# Mutating a helical minibinder against TsaE

The surface covered by this binder combined an aromatic and aliphatic patch with charged loops, short stretches of helix and part of a β-sheet. It belonged to TsaE, a tRNA threonylcarbamoyladenosine biosynthesis protein from Bacillales. All structures and binding outcomes here were computed, and none came from an assay.

Target sequence: MVYEWHVYGVEETQRFAEMLGSRLAPGDLLALEGDLGAGKTTFTQGLARGLEVRGTVNSPTFTIIKEYQGRLPLYHMDVYRVGEDVDSLGLDDYFFGEGVTVVEWASLIEEVLPPERLTVTLRTTGESARLIQLVPEGDRYVKLCEEIEW

Starting 91-residue binder: SKALTIVEQLAKLAEEKGQEVGPIVERIFFVIKKLLRKIAETDDEFKKQTYMSPFIEAIKMDFPVLSDDEIEKILEENGQDEVLAKFRKLR

Each candidate was made from, and compared with, the best design so far, called the template.

## Candidate 1: E57R

Binder E57, in helix 3, lay against target L36 and W105 and formed a salt bridge with K40. With arginine there, predicted affinity fell sharply, and the mutation was dropped. No reliable bound structure emerged, so repulsion from K40 was only a possible explanation.

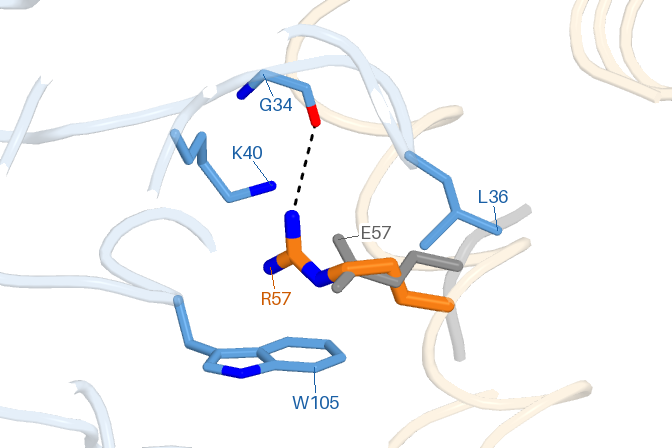
E57R, with the old side chain in gray, the new one in orange, and target G34, L36, K40 and W105 in blue. Each close-up shows one of several predicted models, with close polar atoms joined by dashes; the description keeps to bonds found in a majority of the models.

## Candidate 2: K60A

Binder K60, a turn further along, rested on target L36. The alanine variant was predicted to bind far worse and was discarded. Its placement on the target was uncertain, but lysine's long hydrocarbon stem may have provided packing that a methyl group could not.

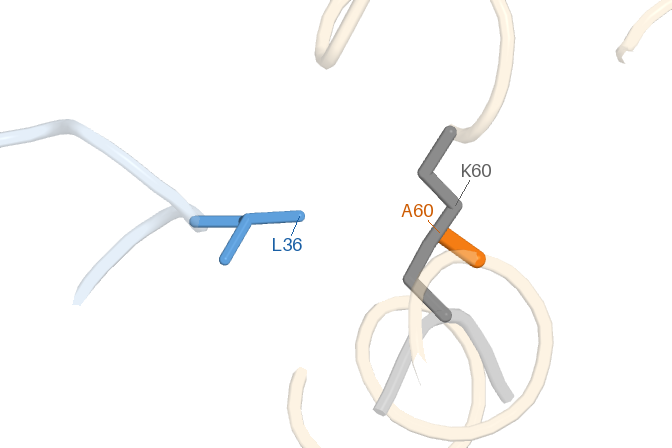
K60A beside target L36, with the variant superimposed on the template's pose.

## Candidate 3: F46Y and E57G

Binder F46, in helix 3, contacted target V2, Q133 and V135, while E57 met L36, W105 and K40. Predicted affinity hardly moved, so the template stayed. Y46 retained V2 and Q133, and G57 only grazed L36 and W105. The salt bridge therefore looked dispensable, unless the tyrosine compensated for its loss.

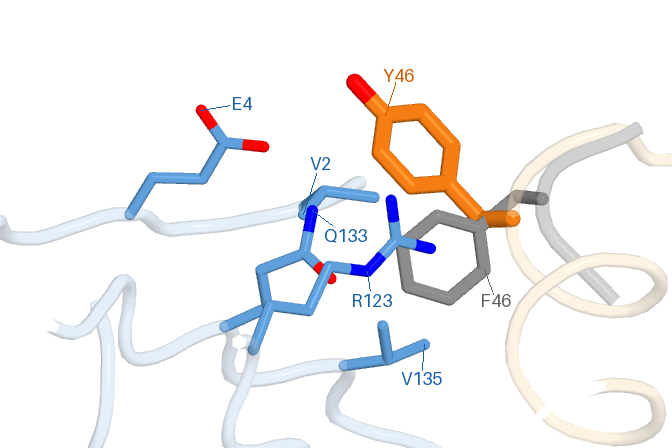
F46Y among target V2, E4, R123, Q133 and V135.

## Candidate 4: P54D

Binder P54 sat within helix 3, against target W105. This candidate was predicted to bind far better and became the template. D54 kept the W105 contact and added a hydrogen bond to target S107. Nearby, binder T50 gained a hydrogen bond to target E33, while F46 left target V2. The new polar bonds probably helped, and replacing proline, which cannot donate a backbone hydrogen bond, may also have relaxed the helix.

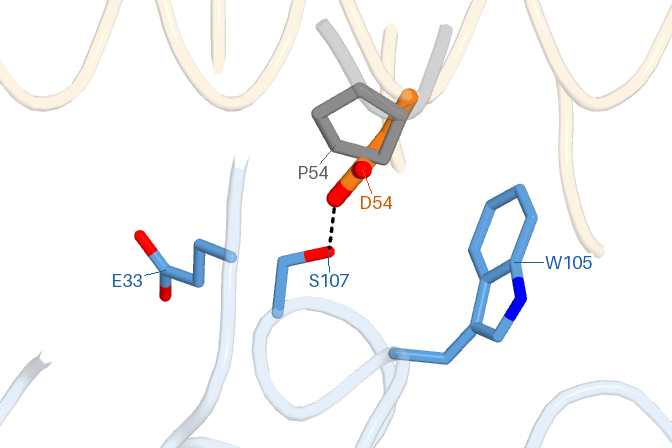
P54D with target E33, W105 and S107.

## Candidate 5: I28T and T50N

Binder I28, in helix 2, only brushed target Y80, whereas T50, in helix 3, hydrogen-bonded to target E33 and R123. Predicted affinity rose, and both mutations joined P54D in the template.

T28 remained peripheral. N50 still lay against E33, but its hydrogen bonds went to target T121 and R123. Binder K38 gained a bond to the target's S107 backbone, although D54 now sat near the like-charged E33 and M61 left target W105. Asparagine's amide, both donor and acceptor, plausibly suited this polar part of the sheet, but neither mutation was tested alone.

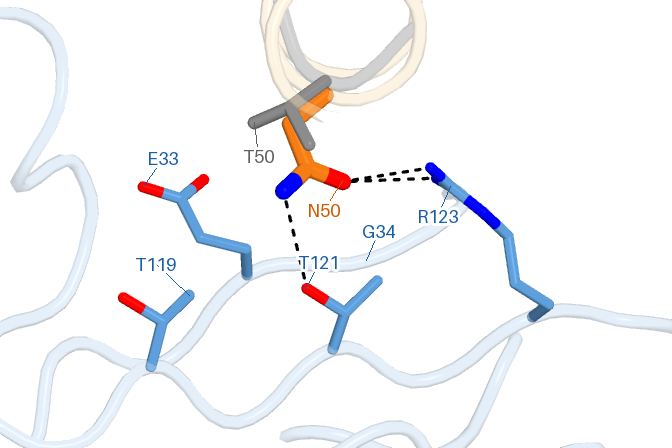
T50N with target E33, G34, T119, T121 and R123.

## Candidate 6: E57R

In the updated template, binder E57 still touched target L36 and W105 and paired with K40. Predicted affinity was about the same with arginine, which was not kept. R57 preserved both packing contacts despite the nearby positive charge of K40, while binder R27 and K38 lost hydrogen bonds to the target backbone. The contrast with candidate 1 suggested that the intervening mutations had anchored the binder well enough to tolerate the reversal.

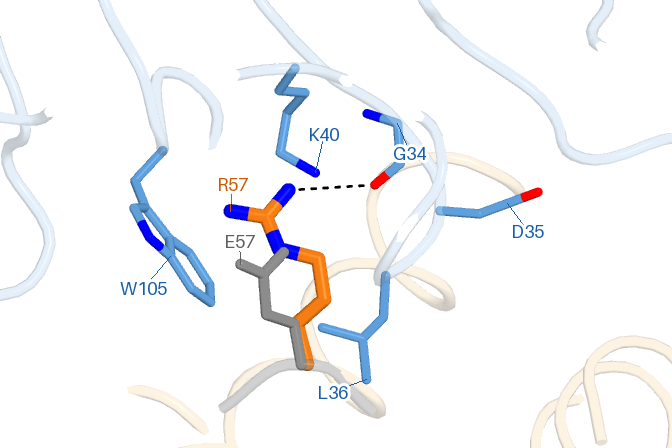
E57R near target G34, D35, L36, K40 and W105.

## Candidate 7: D54P and K86R

Binder D54 touched target W105 and bonded to S107, and K86, in helix 5, paired with target D35 close to R123. The double mutant's predicted affinity was much lower, and it was set aside. R86 reproduced the lysine's contacts, but the bonds to S107 from binder positions 54 and 38 both disappeared. Given candidate 4, restoring proline was the likelier cause.

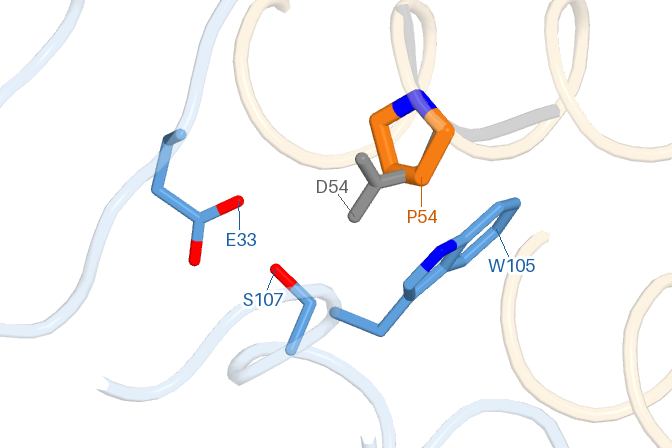
D54P alongside target E33, W105 and S107.

## Candidate 8: Q9S

Binder Q9, in helix 1, had no persistent contact with the target. Serine left predicted affinity essentially unchanged, and the template stood. S9 found no partner either, as was reasonable for a position away from the interface.

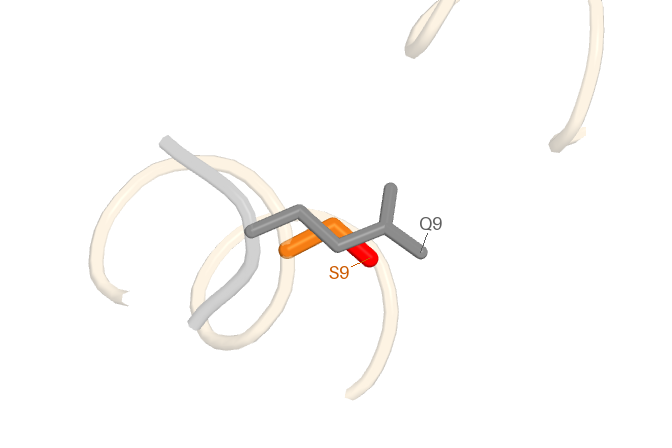
Q9S, with no target residue near enough to draw.

## Candidate 9: F46L and A58L

In helix 3, binder F46 covered target T121, Q133 and V135, and A58 nestled against Y80 and W105. The candidate was predicted to bind worse, so neither leucine was retained. L46 traded its contacts for target V2 and a hydrogen bond from its own backbone to R123. L58 touched only Y80, on which binder V31 and D62 no longer rested. Lost aromatic coverage, crowding around Y80, or both could have been responsible.

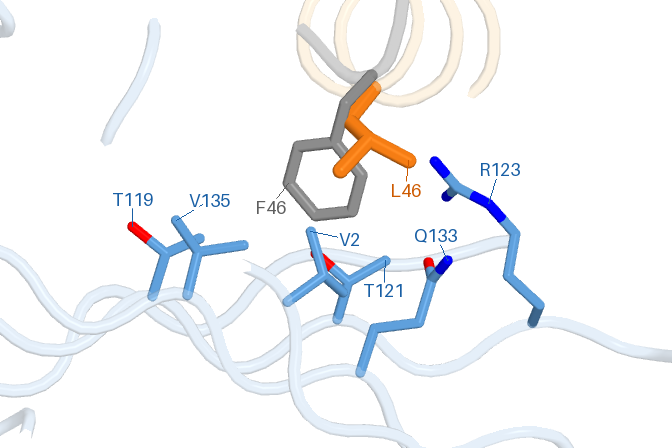
F46L among target V2, T119, T121, R123, Q133 and V135.

## Candidate 10: Q49E and L84A

Binder Q49, in helix 3, skimmed target R123, and L84, in helix 5, made no lasting target contact. Predicted affinity stayed level, and the pair was not adopted. E49 leaned on R123 without forming a salt bridge, and A84 remained outside the interface, so there was probably little to gain or lose.

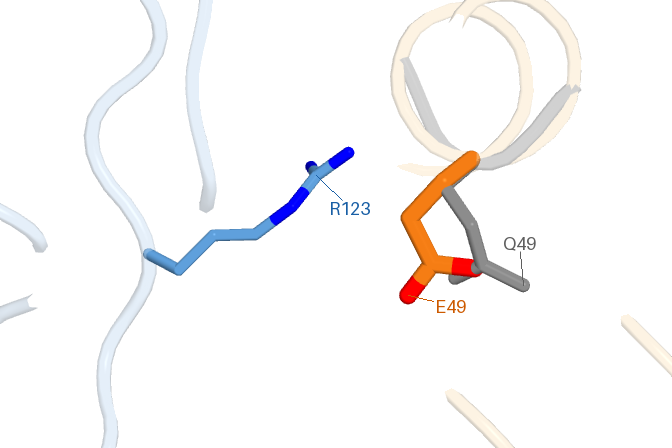
Q49E next to target R123.

## Candidate 11: Q49E and E57R

Binder Q49 lay at the edge of target R123, while E57 engaged L36, W105 and K40. Changing both made no appreciable difference to predicted affinity, leaving the template in place. E49 again rested on R123. R57 kept W105, lost L36 and formed a salt bridge with target E104, which may have offset its proximity to K40.

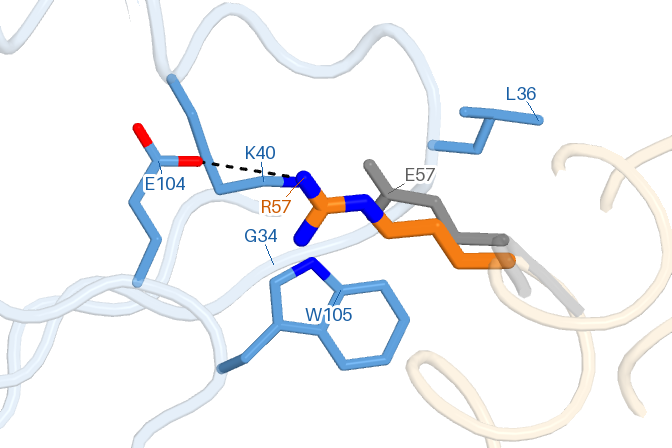
E57R with target G34, L36, K40, E104 and W105.

## Candidate 12: Q49E

Here binder Q49, with its glancing contact to target R123, was mutated alone. The candidate was predicted to bind about as well as the template and was not carried forward. E49 settled against R123, while binder F46 shifted from target T121 and V135 toward V2. Simply placing opposite charges near each other apparently added little.

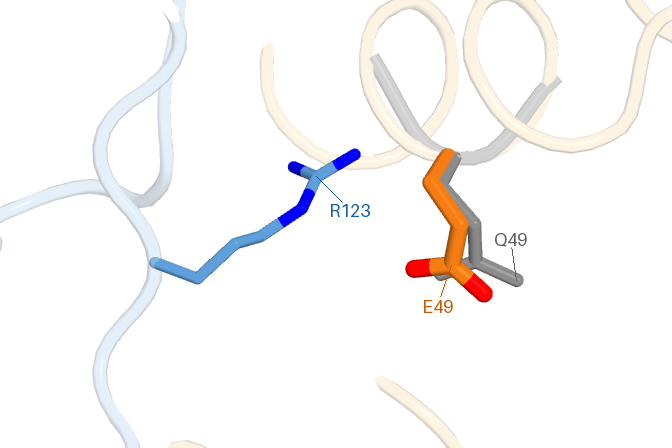
Q49E and the neighboring target R123.

## Candidate 13: V31L

Binder V31, in helix 2, fitted against target Y80 and L108. Predicted affinity fell steeply with leucine, so valine stayed. L31 reached the same residues, but binder R27 lost its packing against Y80, and K38 its bond to the target's S107 backbone. The larger, differently branched side chain may have nudged helix 2 out of position.

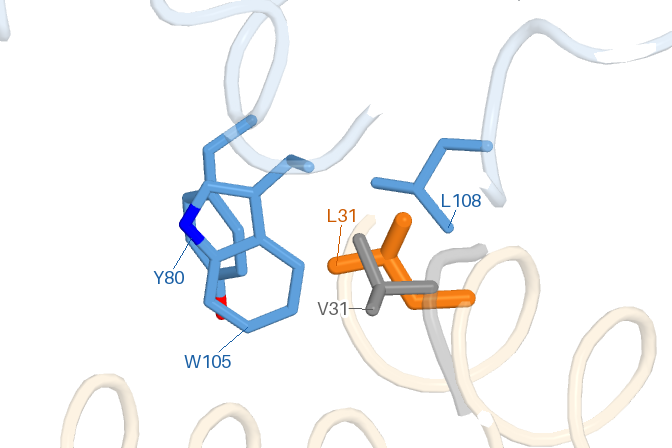
V31L facing target Y80, W105 and L108.

## Candidate 14: N50Q

Binder N50 touched target E33 and hydrogen-bonded to T121 and R123. Predicted affinity was lower with glutamine, and the template was retained. Q50 still met E33 but bonded to the target's G34 backbone instead. The extra methylene likely carried the amide past its former partners.

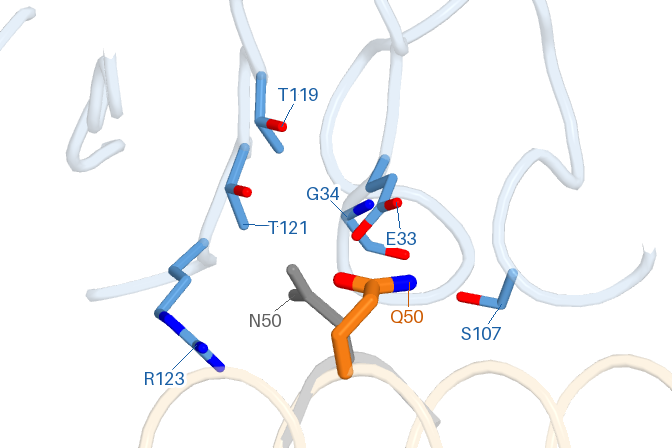
N50Q amid target E33, G34, S107, T119, T121 and R123.

## Candidate 15: Y51L and D54M

Binder Y51, in helix 3, lay across target S107 and E110, hydrogen-bonding to the latter, while D54 contacted W105 and bonded to S107. This pair was predicted to bind far worse and was rejected. L51 scarcely reached S107, and M54 touched W105 and S107 without a hydrogen bond. Losing both polar bonds and the tyrosine's packing probably outweighed a new salt bridge from binder K47 to target E110, though the two mutations' effects could not be separated.

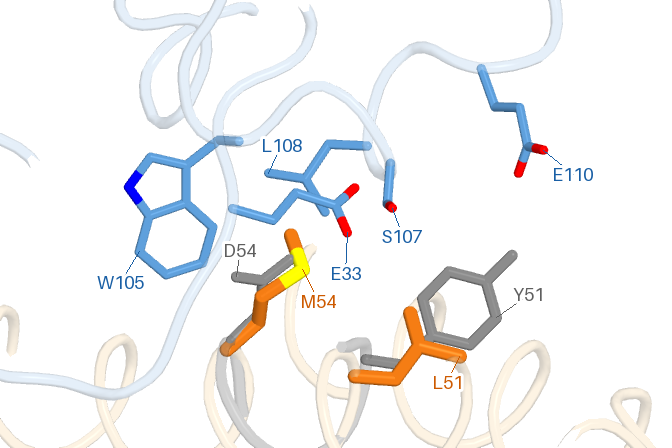
Y51L and D54M with target E33, W105, S107, L108 and E110.

## What the predictions favored

The best design overall was candidate 5, carrying I28T, T50N and P54D. It was predicted to bind far better than the start, with a confidently modelled interface.

Final sequence: SKALTIVEQLAKLAEEKGQEVGPIVERTFFVIKKLLRKIAETDDEFKKQNYMSDFIEAIKMDFPVLSDDEIEKILEENGQDEVLAKFRKLR

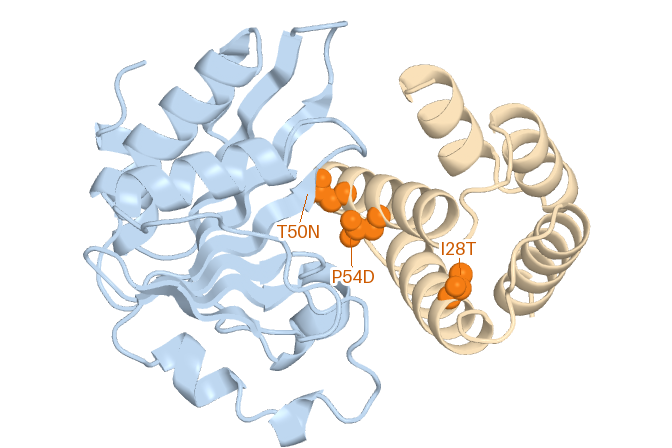
The final complex, with the target in pale blue, the binder in pale orange and the mutated side chains as orange spheres.

The predictions favored compact side chains at binder positions 31 and 58, against the target's Y80, W105 and L108 patch, surrounded by well-placed polar groups. Aspartate at 54, bonding to target S107, had the clearest support. Asparagine at 50 suited target T121 and R123, tyrosine at 51 reached E110, and an aromatic ring at 46 covered the sheet. On helix 2, binder K34 and K38 paired with target E111 and E110, and R27 bonded to the target backbone, though none of the three was mutated.

Binder positions 9, 49 and 84 tolerated the changes tried, as did 57 in the improved template. The predictions argued against proline at 54, leucine at 31, glutamine at 50 and, in the starting design at least, alanine at 60 or arginine at 57. They also disfavored paired leucines at 46 and 58, and exchanging the hydrogen-bonding side chains at 51 and 54 together for nonpolar ones.